The binder covered a largely acidic surface of a bacterial lipoyl-binding domain-containing protein, where strands and loops set carboxylates among tyrosines and small hydrophobic patches. All structures and outcomes here came from computer prediction and may not reflect real binding.

Target sequence: MAYITMAAMYPTMTSGKVDEFLVDIGDTIKKGMPVAEIVAEGYFTLISEYTGTIKEIYVGEGEYVEVDTPIIEIEEEEGE

Starting antibody Fv: VH: QVQLQQSGAELMNPGASVKISCKSTGYTFTDYRMEWVKQRPGHGLEWMGEIDLDEGVSNHNEKFKGKAIFTADASSNTAYMELSSLTSEDSAVYYCARRDTSGGRVLDYWGQGTLVTVSA VL: DVLMTQTPLSLPVSLGDQASISCRSSQTLYDIIARRKIEWYLQKPGQSPKLLIYKMSNRYSGVPDRVSGSGSGTDFTLKISRVEAEDLGVYYCFQTLLGLSTFGGGTKLEIK

Here is the predicted structure of the unmutated complex.
């Protein structure tokens, strides 16, 4: 079980708005795939560091989320 | 009822700057992004960039960084695009179009276009 | 940046024909993401573009059933099952992935 968190997109970032999720619960994703678009001082893409299945999404679109807060829970798969 | 009304045609000298307005009516301005699209005569559509009308954050096609500046005035429901250092390559029709931040996330309403002509 | 290549550049048809327009991206958009990020627009002479298809295959309000969109990977297609005069014009595919949006070069649907 792994978590995609709100990543710091630049050194001084403390929070970001989740603008759009690019995935849904039940989707299979691979490491390196975009999973959400983030608005902070600019537009950024949140990337998955994991390969697996989306099990839960903890926040809604339009919500502000602090850096390092879990956003997506992944049932991780062994493999690439 | 939703309408995006753009400012009128502009005839400009090379090296000048021009500011195009896009006035919105019939919807909640800050629920949207405003996107800008260039179309040179006889050419296709070219995405220039966008501005989030709530956050005020802009995102540019790399080609137009330094050429175009996007601003907005929520009190007048108007978005603006300023083009600088005009050349003949900037002669085109420019459209504004709104993109909602929920639902379909599409460019559902477009302005009528603003013709900018830069004399040679 | 993602480039969107449309073919053909010009598509002459007779009224009543089926038309098929292709759009190809320069890199994979991943199927689950592409379904959210591919749109199609029609521009008639002297008019602003109008939305036809969003999220790959959803018809916008007022778009007839004869217009459909599909695709996966790098290949996306717009089909018109029976071309009518109101369908003539230039079609553009559009992708909005990764915060940077790109139009295809356009396909002119015109009478033979």
């Amino acid at each position: 079980m792994a978590y995609i968190t709100m990543a710091a997109m630049y050194p001084t970032m403390t929070s970001g708005k989740v603008d759009e999720f690019l995935v849904d619960i039940g989707d299979t994703i691979k490491k390196g795939m975009p999973v959400a678009e983030i608005v902070a001082e600019g537009y950024f893409t949140l990337i998955s560091e994991y390969t697996g299945t989306i099990k839960e999404i903890y926040v809604g679109e339009g919500e502000y989320v602090e850096v390092d807060t879990p956003i997506i829970e992944i049932e991780e798969e062994e493999g690439e | 009822q939703v309408q995006l009304q753009q400012s009128g045609a502009e005839l400009m000298n090379p090296g000048a700057s021009v500011k195009i307005s896009c006035k919105s009516t019939g919807y909640t301005f800050t629920d949207y992004r405003m996107e800008w699209v260039k179309q040179r005569p006889g050419h296709g559509l070219e995405w220039m960039g966008e501005i989030d009308l709530d956050e005020g954050v802009s995102n540019h096609n790399e080609k137009f960084k330094g050429k175009a500046i996007f601003t907005a005035d929520a009190s007048s429901n108007t978005a603006y695009m300023e083009l600088s250092s005009l050349t003949s390559e900037d002669s085109a029709v420019y459209y504004c179009a709104r993109r909602d931040t929920s639902g379909g996330r599409v460019l559902d309403y477009w302005g009528q276009g603003t013709l900018v002509t830069v004399s040679a | 940046d993602v480039l969107m290549t449309q073919t053909p550049l010009s598509l002459p048809v007779s009224l009543g024909d089926q038309a098929s327009i292709s759009c190809r991206s320069s890199q994979t958009l991943y199927d689950i993401i592409a379904r959210r990020k591919i749109e199609w627009y029609l521009q008639k002479p002297g008019q602003s573009p109008k939305l036809l298809i969003y999220k790959m295959s959803n018809r916008y309000s007022g778009v007839p059933d004869r217009v459909s969109g599909s695709g996966s990977g790098t290949d996306f297609t717009l089909k018109i099952s029976r071309v009518e005069a109101e369908d003539l014009g230039v079609y553009y595919c559009f992708q909005t992935l990764l915060g940077l949006s790109t139009f295809g070069g356009g396909t002119k649907l015109e009478i033979k």

Numbering runs sequentially along each chain, not by an antibody scheme. Binder residues are marked heavy or light, and all others belong to the target. Each variant was built on and compared with the reference, the best design up to that point, beginning with the starting Fv.

Aspartate in place of heavy Ser102, with tryptophan in place of light Tyr30, left predicted binding about unchanged, and neither was kept. Heavy position 102, in CDR-H3, had no lasting hold on the target either way. In CDR-L1, the indole covered Met33 and Pro34 as the tyrosine had. Elsewhere, heavy Arg105 lost its salt bridge to Asp19.

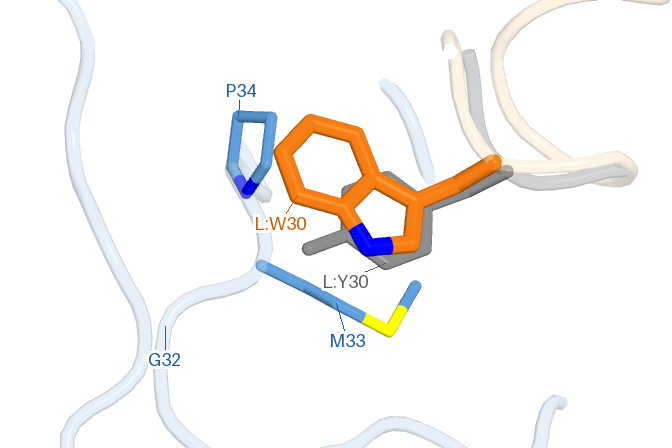
Tryptophan in place of light Tyr30 near Gly32, Met33 and Pro34, with the old side chain gray, the new one orange and target residues blue. Dashes in these pictures mark polar contacts in a single prediction; the text counts only contacts that most of the models share.

Isoleucine in place of heavy Asn59 and leucine in place of light Gly99 gave a predicted loss. The CDR-H2 isoleucine still lay against Tyr43, but heavy Glu50 lost contact with that ring. In CDR-L3, the leucine only grazed Tyr43, and the glycine's backbone hydrogen bond to Glu37 disappeared. Both substitutions were dropped.

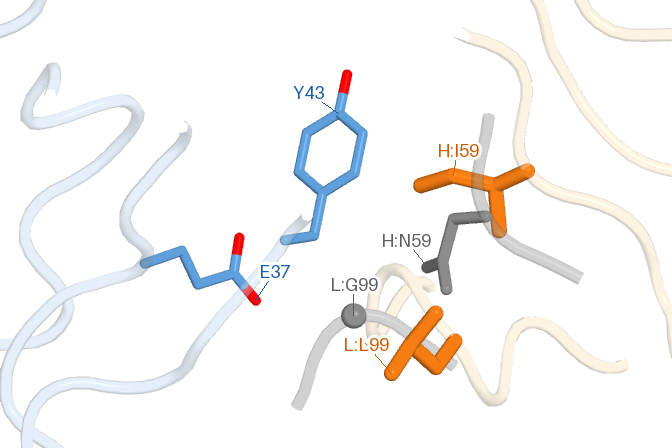
Leucine in place of light Gly99 and isoleucine in place of heavy Asn59, with Glu37 and Tyr43.

With leucine in place of both heavy Glu55 and light Gly99, the modelled interaction got stronger, and this variant became the reference. Heavy Leu55, in CDR-H2, traded a hydrogen bond to Tyr64 for packing against Lys17, Val39 and Tyr64, while heavy Asp54 picked up a hydrogen bond to that tyrosine. This time light Leu99 preserved the backbone bond to Glu37 and nestled against Glu37, Tyr43 and Phe44. Burying more nonpolar surface probably helped, though the fit of light Leu99 evidently depended on the accompanying substitution.

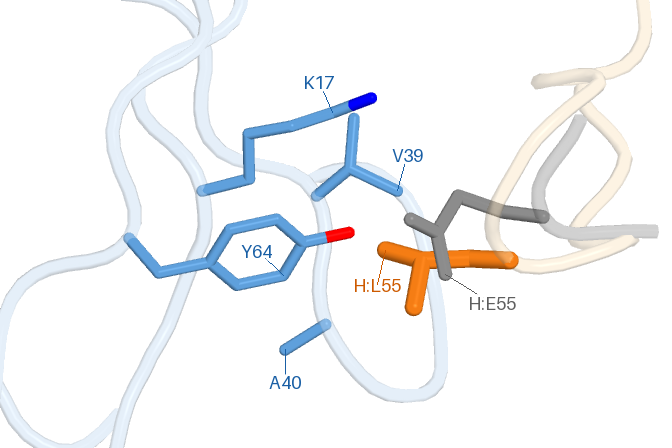
Leucine in place of heavy Glu55, with Lys17, Val39, Ala40 and Tyr64.

Phenylalanine in place of heavy Asp54 and light Leu99, asparagine in place of light Ile33 and tyrosine in place of light Arg36 were together predicted to impair binding. Light Phe99 reached more of the target, including Asp19, Ile38 and Val39. However, heavy Phe54 could not hydrogen-bond to Tyr64, light Asn33 retained Leu22 but let go of Met33 and Pro34, and light Tyr36 forfeited the salt bridges to Asp24 and Asp27. Those losses may have outweighed the larger ring's reach, and the reference stood.

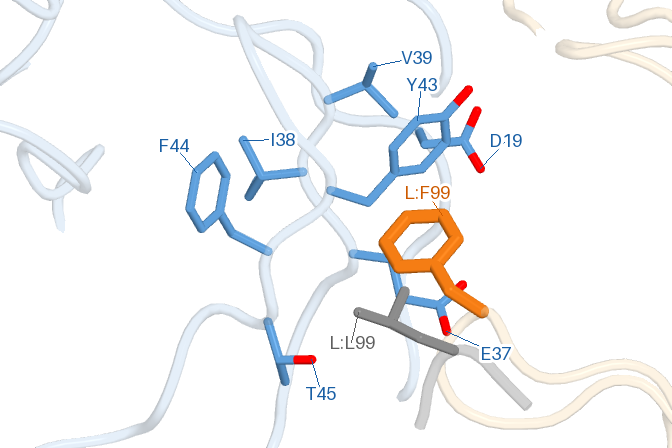
Phenylalanine in place of light Leu99, with Asp19, Glu37, Val39, Tyr43 and their neighbours.

A large predicted loss followed from phenylalanine in place of heavy Arg33, isoleucine in place of heavy Leu55, asparagine in place of heavy Arg105 and tryptophan in place of light Arg36. The variant could not be placed reliably on the target, so its contacts were unknown. The arginines had paired with Asp19, Glu20, Asp24, Asp27 and Glu61, and removing so much positive charge opposite an acidic surface was a plausible cause. Nothing was kept.

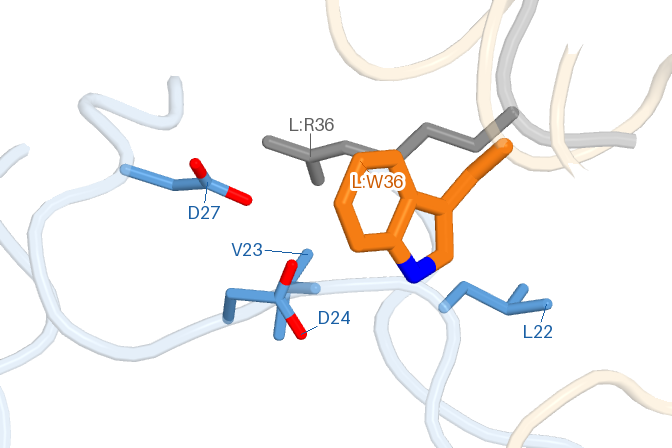
Tryptophan in place of light Arg36 near Leu22, Val23, Asp24 and Asp27, with the variant laid onto the earlier design's pose.

In the heavy chain, aspartate in place of Arg33, tyrosine in place of Glu50, threonine in place of Ile51 and serine in place of Asp52 sharply reduced predicted binding. In CDR-H1, a salt bridge to Asp19 became a meeting of two negative charges, a likely penalty. Heavy Ser52 kept a backbone hydrogen bond to Tyr43 but lost the Lys17 salt bridge and the Val39 contact. The other substituted positions met Tyr43 much as before. The set was discarded.

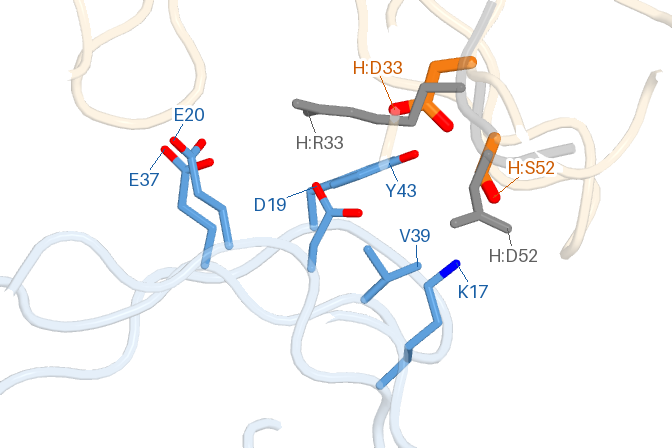
Serine in place of heavy Asp52 and aspartate in place of heavy Arg33, with Lys17, Asp19, Val39 and Tyr43 among the residues drawn.

Asparagine in place of heavy Arg105, paired with tryptophan in place of light Tyr30, produced a predicted gain and a new reference. The arginine had formed salt bridges with Asp19, Glu20 and Glu61, whereas the asparagine simply touched and hydrogen-bonded to Glu20. The tryptophan again covered Met33 and Pro34. These contacts did not explain the gain, but the arginine's salt bridges were apparently dispensable.

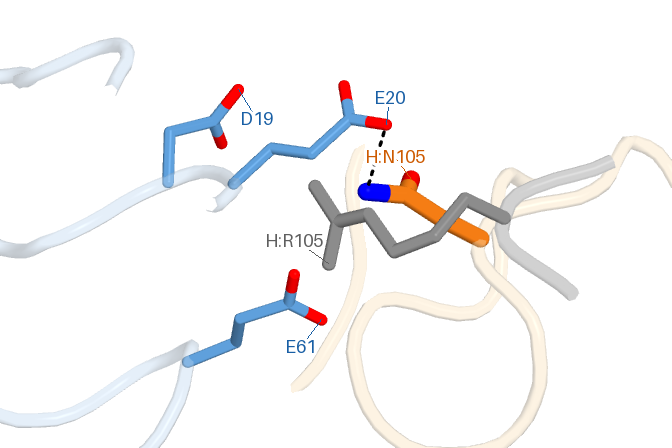
Asparagine in place of heavy Arg105, with Asp19, Glu20 and Glu61.

Predicted binding held roughly level with glycine in place of heavy Asn105 and leucine in place of light Ile38. The glycine lost the hydrogen bond to Glu20 and only brushed that residue, while light position 38 made no consistent contact. This suggested that heavy position 105 asked little of its side chain. The reference was retained.

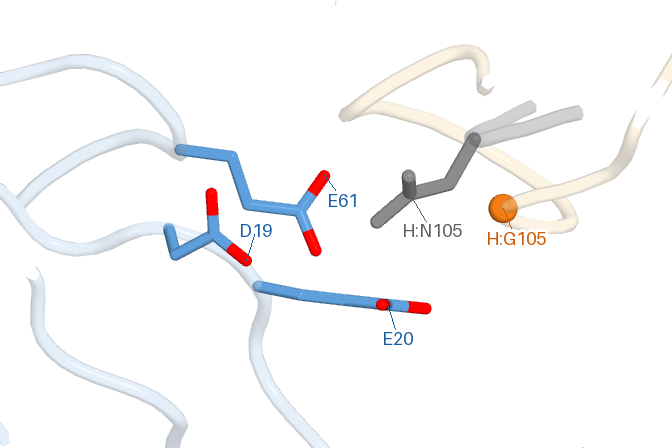
Glycine in place of heavy Asn105, with Asp19, Glu20 and Glu61.

The modelled interaction got weaker with isoleucine in place of both heavy Ser58 and light Leu97. Heavy position 58 stayed at the fringe of Tyr43, and light position 97 lost a faint contact with Glu37. Heavy Asp52 also lost its backbone bond to Tyr43, so the β-branched side chains may have acted indirectly, through loop shape. Neither was adopted.

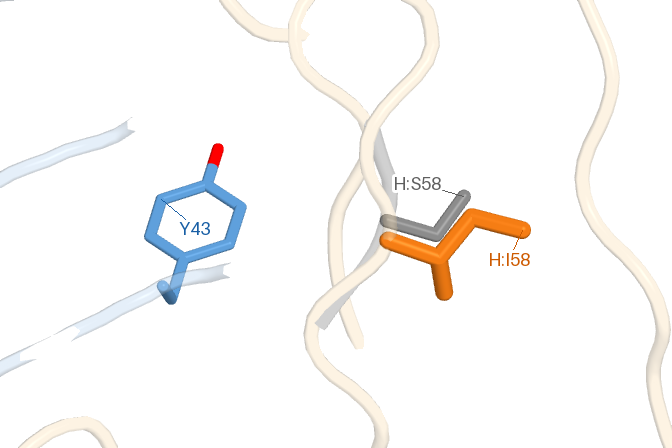
Isoleucine in place of heavy Ser58, beside Tyr43.

Threonine in place of heavy Asp54, with tyrosine back in place of light Trp30, was predicted to impair binding and was set aside. The threonine scarcely reached Tyr64, to which the aspartate had hydrogen-bonded, while the tyrosine still covered Met33 and Pro34. The missing bond was the more visible explanation, though the smaller ring could have contributed.

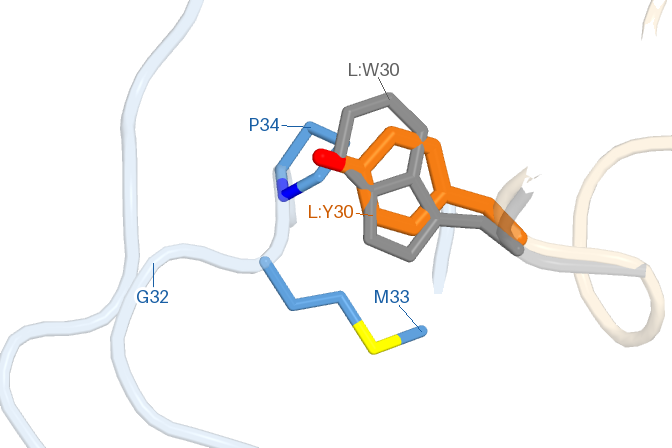
Tyrosine in place of light Trp30, with Gly32, Met33 and Pro34.

Valine in place of heavy Glu50 and aspartate in place of heavy Asn59 brought a predicted loss. Both still contacted Tyr43. The valine removed a negative charge near Asp19, and the aspartate added a hydrogen bond to the Tyr43 backbone. Against that, heavy Val57 slipped off Tyr43 and light Ile33 off Leu22. Apparently favourable local changes were not enough, and the reference stayed.

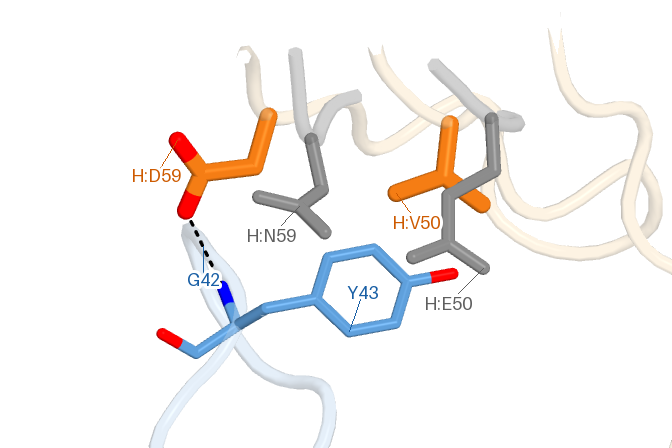
Aspartate in place of heavy Asn59 and valine in place of heavy Glu50, with Gly42 and Tyr43.

In the light chain, lysine in place of Leu29, leucine in place of Ile32, glutamine in place of Arg35 and serine in place of Thr96 improved predicted binding, and all four entered the reference. Light Leu32 settled against Asp27, where isoleucine had merely skimmed Asp27 and Met33. The others had no persistent target contact before or after, and heavy Asn105 lost its hydrogen bond to Glu20. A better fit of CDR-L1 was plausible, but no single substitution could be credited.

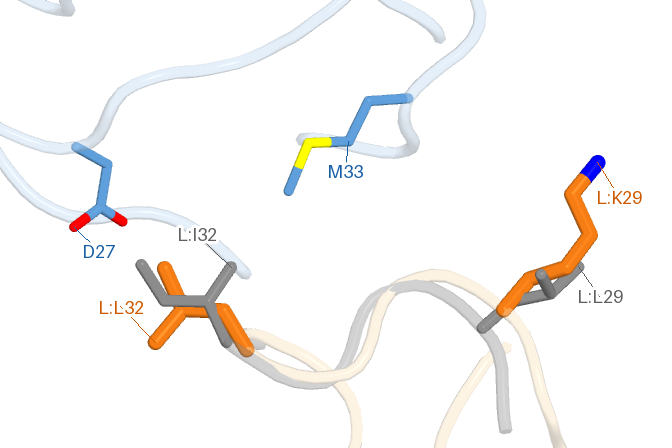
Leucine in place of light Ile32 and lysine in place of light Leu29, with Asp27 and Met33.

Alanine in place of heavy Ser58 and methionine in place of light Leu98 made little difference to predicted binding. The alanine remained marginal to Tyr43, and the flexible methionine added Thr45 to the existing Pro34 contact. Neither was taken up.

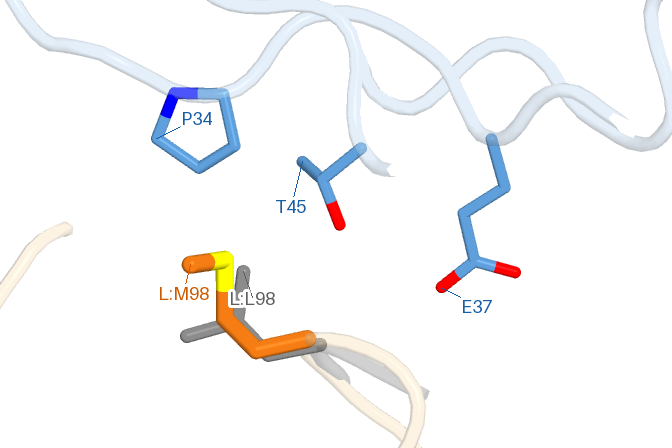
Methionine in place of light Leu98, with Pro34, Glu37 and Thr45.

Methionine in place of light Leu98, now with alanine in place of light Ser101, left the modelled interaction much the same. The methionine lay against Pro34 and made a backbone hydrogen bond to Glu37, while light position 101 did not engage the target. Either hydrophobic side chain seemed adequate beside Pro34, and the reference kept leucine.

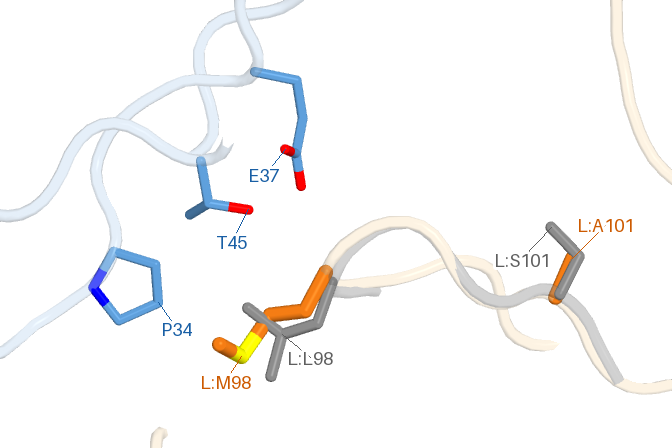
Methionine in place of light Leu98 and alanine in place of light Ser101, with Pro34, Glu37 and Thr45.

Valine in place of light Ile33 and glycine in place of light Leu99 caused a large predicted loss and were rejected. The shorter valine held Leu22 but no longer reached Pro34. Glycine gave up the packing against Glu37, Tyr43 and Phe44, leaving only a trace of contact with Glu37. Both substitutions probably left nonpolar surface uncovered.

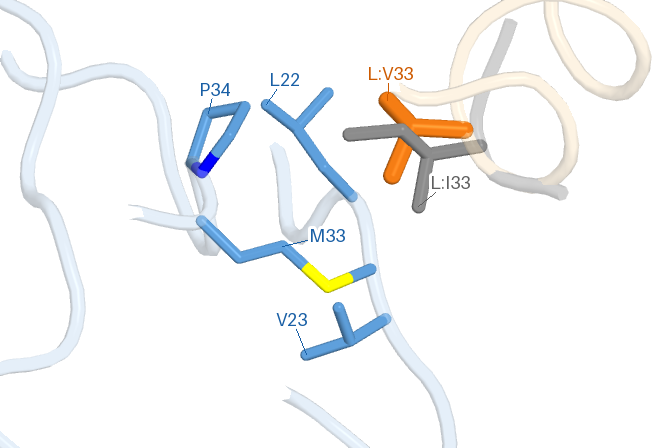
Valine in place of light Ile33, with Leu22, Val23, Met33 and Pro34.

The modelled interaction became far weaker with lysine in place of heavy Arg33, glutamine in place of heavy Asp52, tryptophan in place of heavy Ser58 and methionine in place of light Ile33. The lysine preserved the Asp19 salt bridge, and the glutamine exchanged the Lys17 salt bridge for hydrogen bonds to Lys17, Asp19 and Tyr43. The tryptophan hardly met Tyr43, and the methionine added Met33. Although heavy Leu55 lost Lys17 and light Trp30 lost Gly32, the contacts did not account for so large a drop. None was kept.

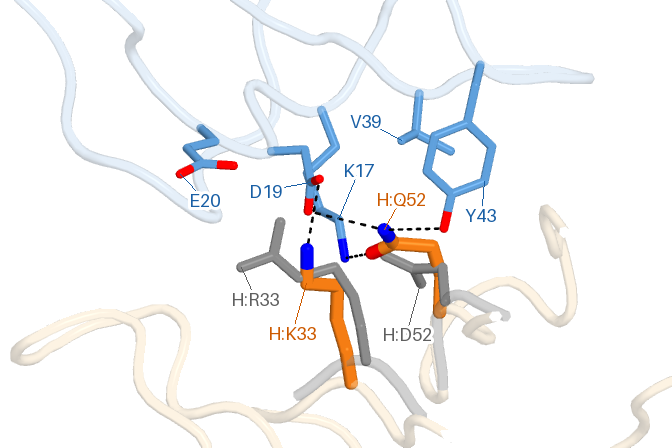
Glutamine in place of heavy Asp52 and lysine in place of heavy Arg33, with Lys17, Asp19, Glu20, Val39 and Tyr43.

With alanine in place of heavy Ser58 and glutamate in place of light Asp31, predicted binding was essentially unchanged, and the reference stood. The alanine again sat at the edge of Tyr43, and neither acid engaged the target, consistent with both positions tolerating conservative changes.

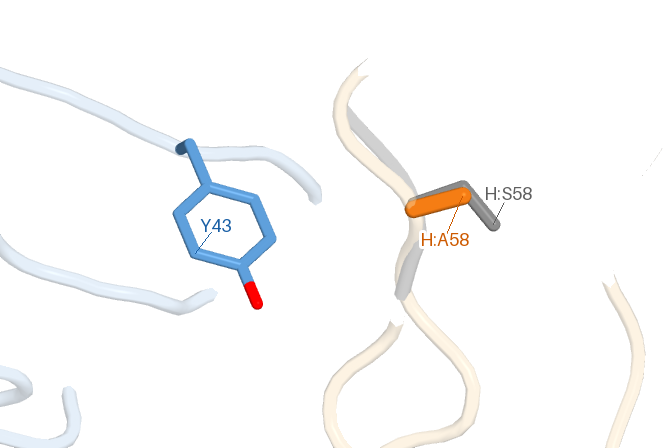
Alanine in place of heavy Ser58, beside Tyr43.

Leucine in place of light Trp30 and isoleucine in place of light Leu32 reduced predicted binding and were not adopted. The leucine retained Met33 and Pro34 but missed Gly32, and the isoleucine left Asp27. Light Ile33 also lost Pro34, suggesting that CDR-L1 as a whole fitted less closely.

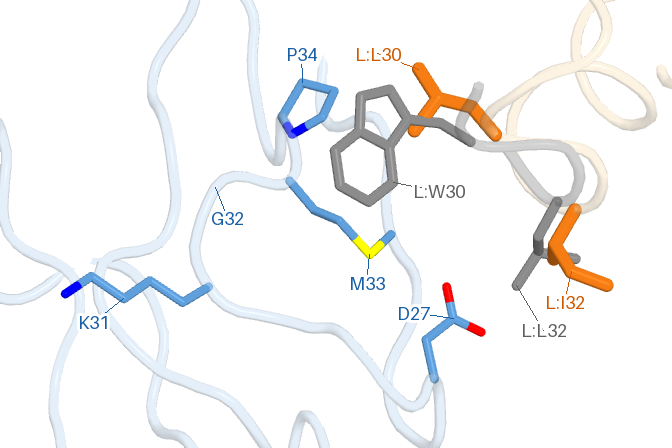
Leucine in place of light Trp30 and isoleucine in place of light Leu32, with Asp27, Lys31, Gly32, Met33 and Pro34.

The best design overall carried heavy Leu55 and Asn105 with light Lys29, Trp30, Leu32, Gln35, Ser96 and Leu99. Its predicted binding was far better than that of the starting Fv, and its interface was modelled with confidence.

Final sequence: VH: QVQLQQSGAELMNPGASVKISCKSTGYTFTDYRMEWVKQRPGHGLEWMGEIDLDLGVSNHNEKFKGKAIFTADASSNTAYMELSSLTSEDSAVYYCARRDTSGGNVLDYWGQGTLVTVSA VL: DVLMTQTPLSLPVSLGDQASISCRSSQTKWDLIAQRKIEWYLQKPGQSPKLLIYKMSNRYSGVPDRVSGSGSGTDFTLKISRVEAEDLGVYYCFQSLLLLSTFGGGTKLEIK

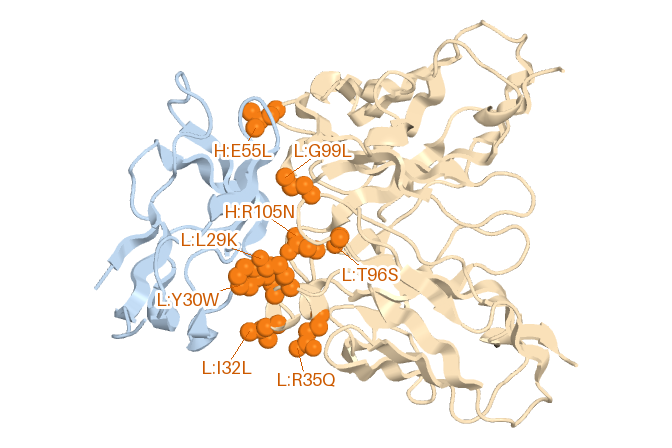
The whole final complex, with the target pale blue, the binder pale orange and side chains that differ from the start as orange spheres.

Since substitutions always came in groups, preferences at single positions remained inferences. The predictions favoured close hydrophobic cover: leucine at heavy 55 over Lys17, Val39 and Tyr64, and leucine at light 99 against Glu37, Tyr43 and Phe44, with heavy Val57 also on Tyr43. Along the target's loops, they favoured a large aromatic at light 30 over Gly32, Met33 and Pro34, leucine at light 32 beside Asp27, isoleucine at light 33 spanning Leu22 and Pro34, and leucine or methionine at light 98.

They also favoured precisely placed polar groups: heavy Arg33 at Asp19, heavy Asp52 at Lys17, heavy Asp54 at Tyr64 and light Arg36 at Asp24 and Asp27. Light Lys37 paired with Glu20 but was never varied, and heavy 105 did not need a charge.

The changes to avoid, by these predictions, were replacing heavy Arg33, especially with an acid, shrinking light 33 or 99, putting bulk at heavy 58, and disturbing heavy Glu50 and Asn59 around Tyr43. Extra contacts alone did not reliably bring a predicted gain.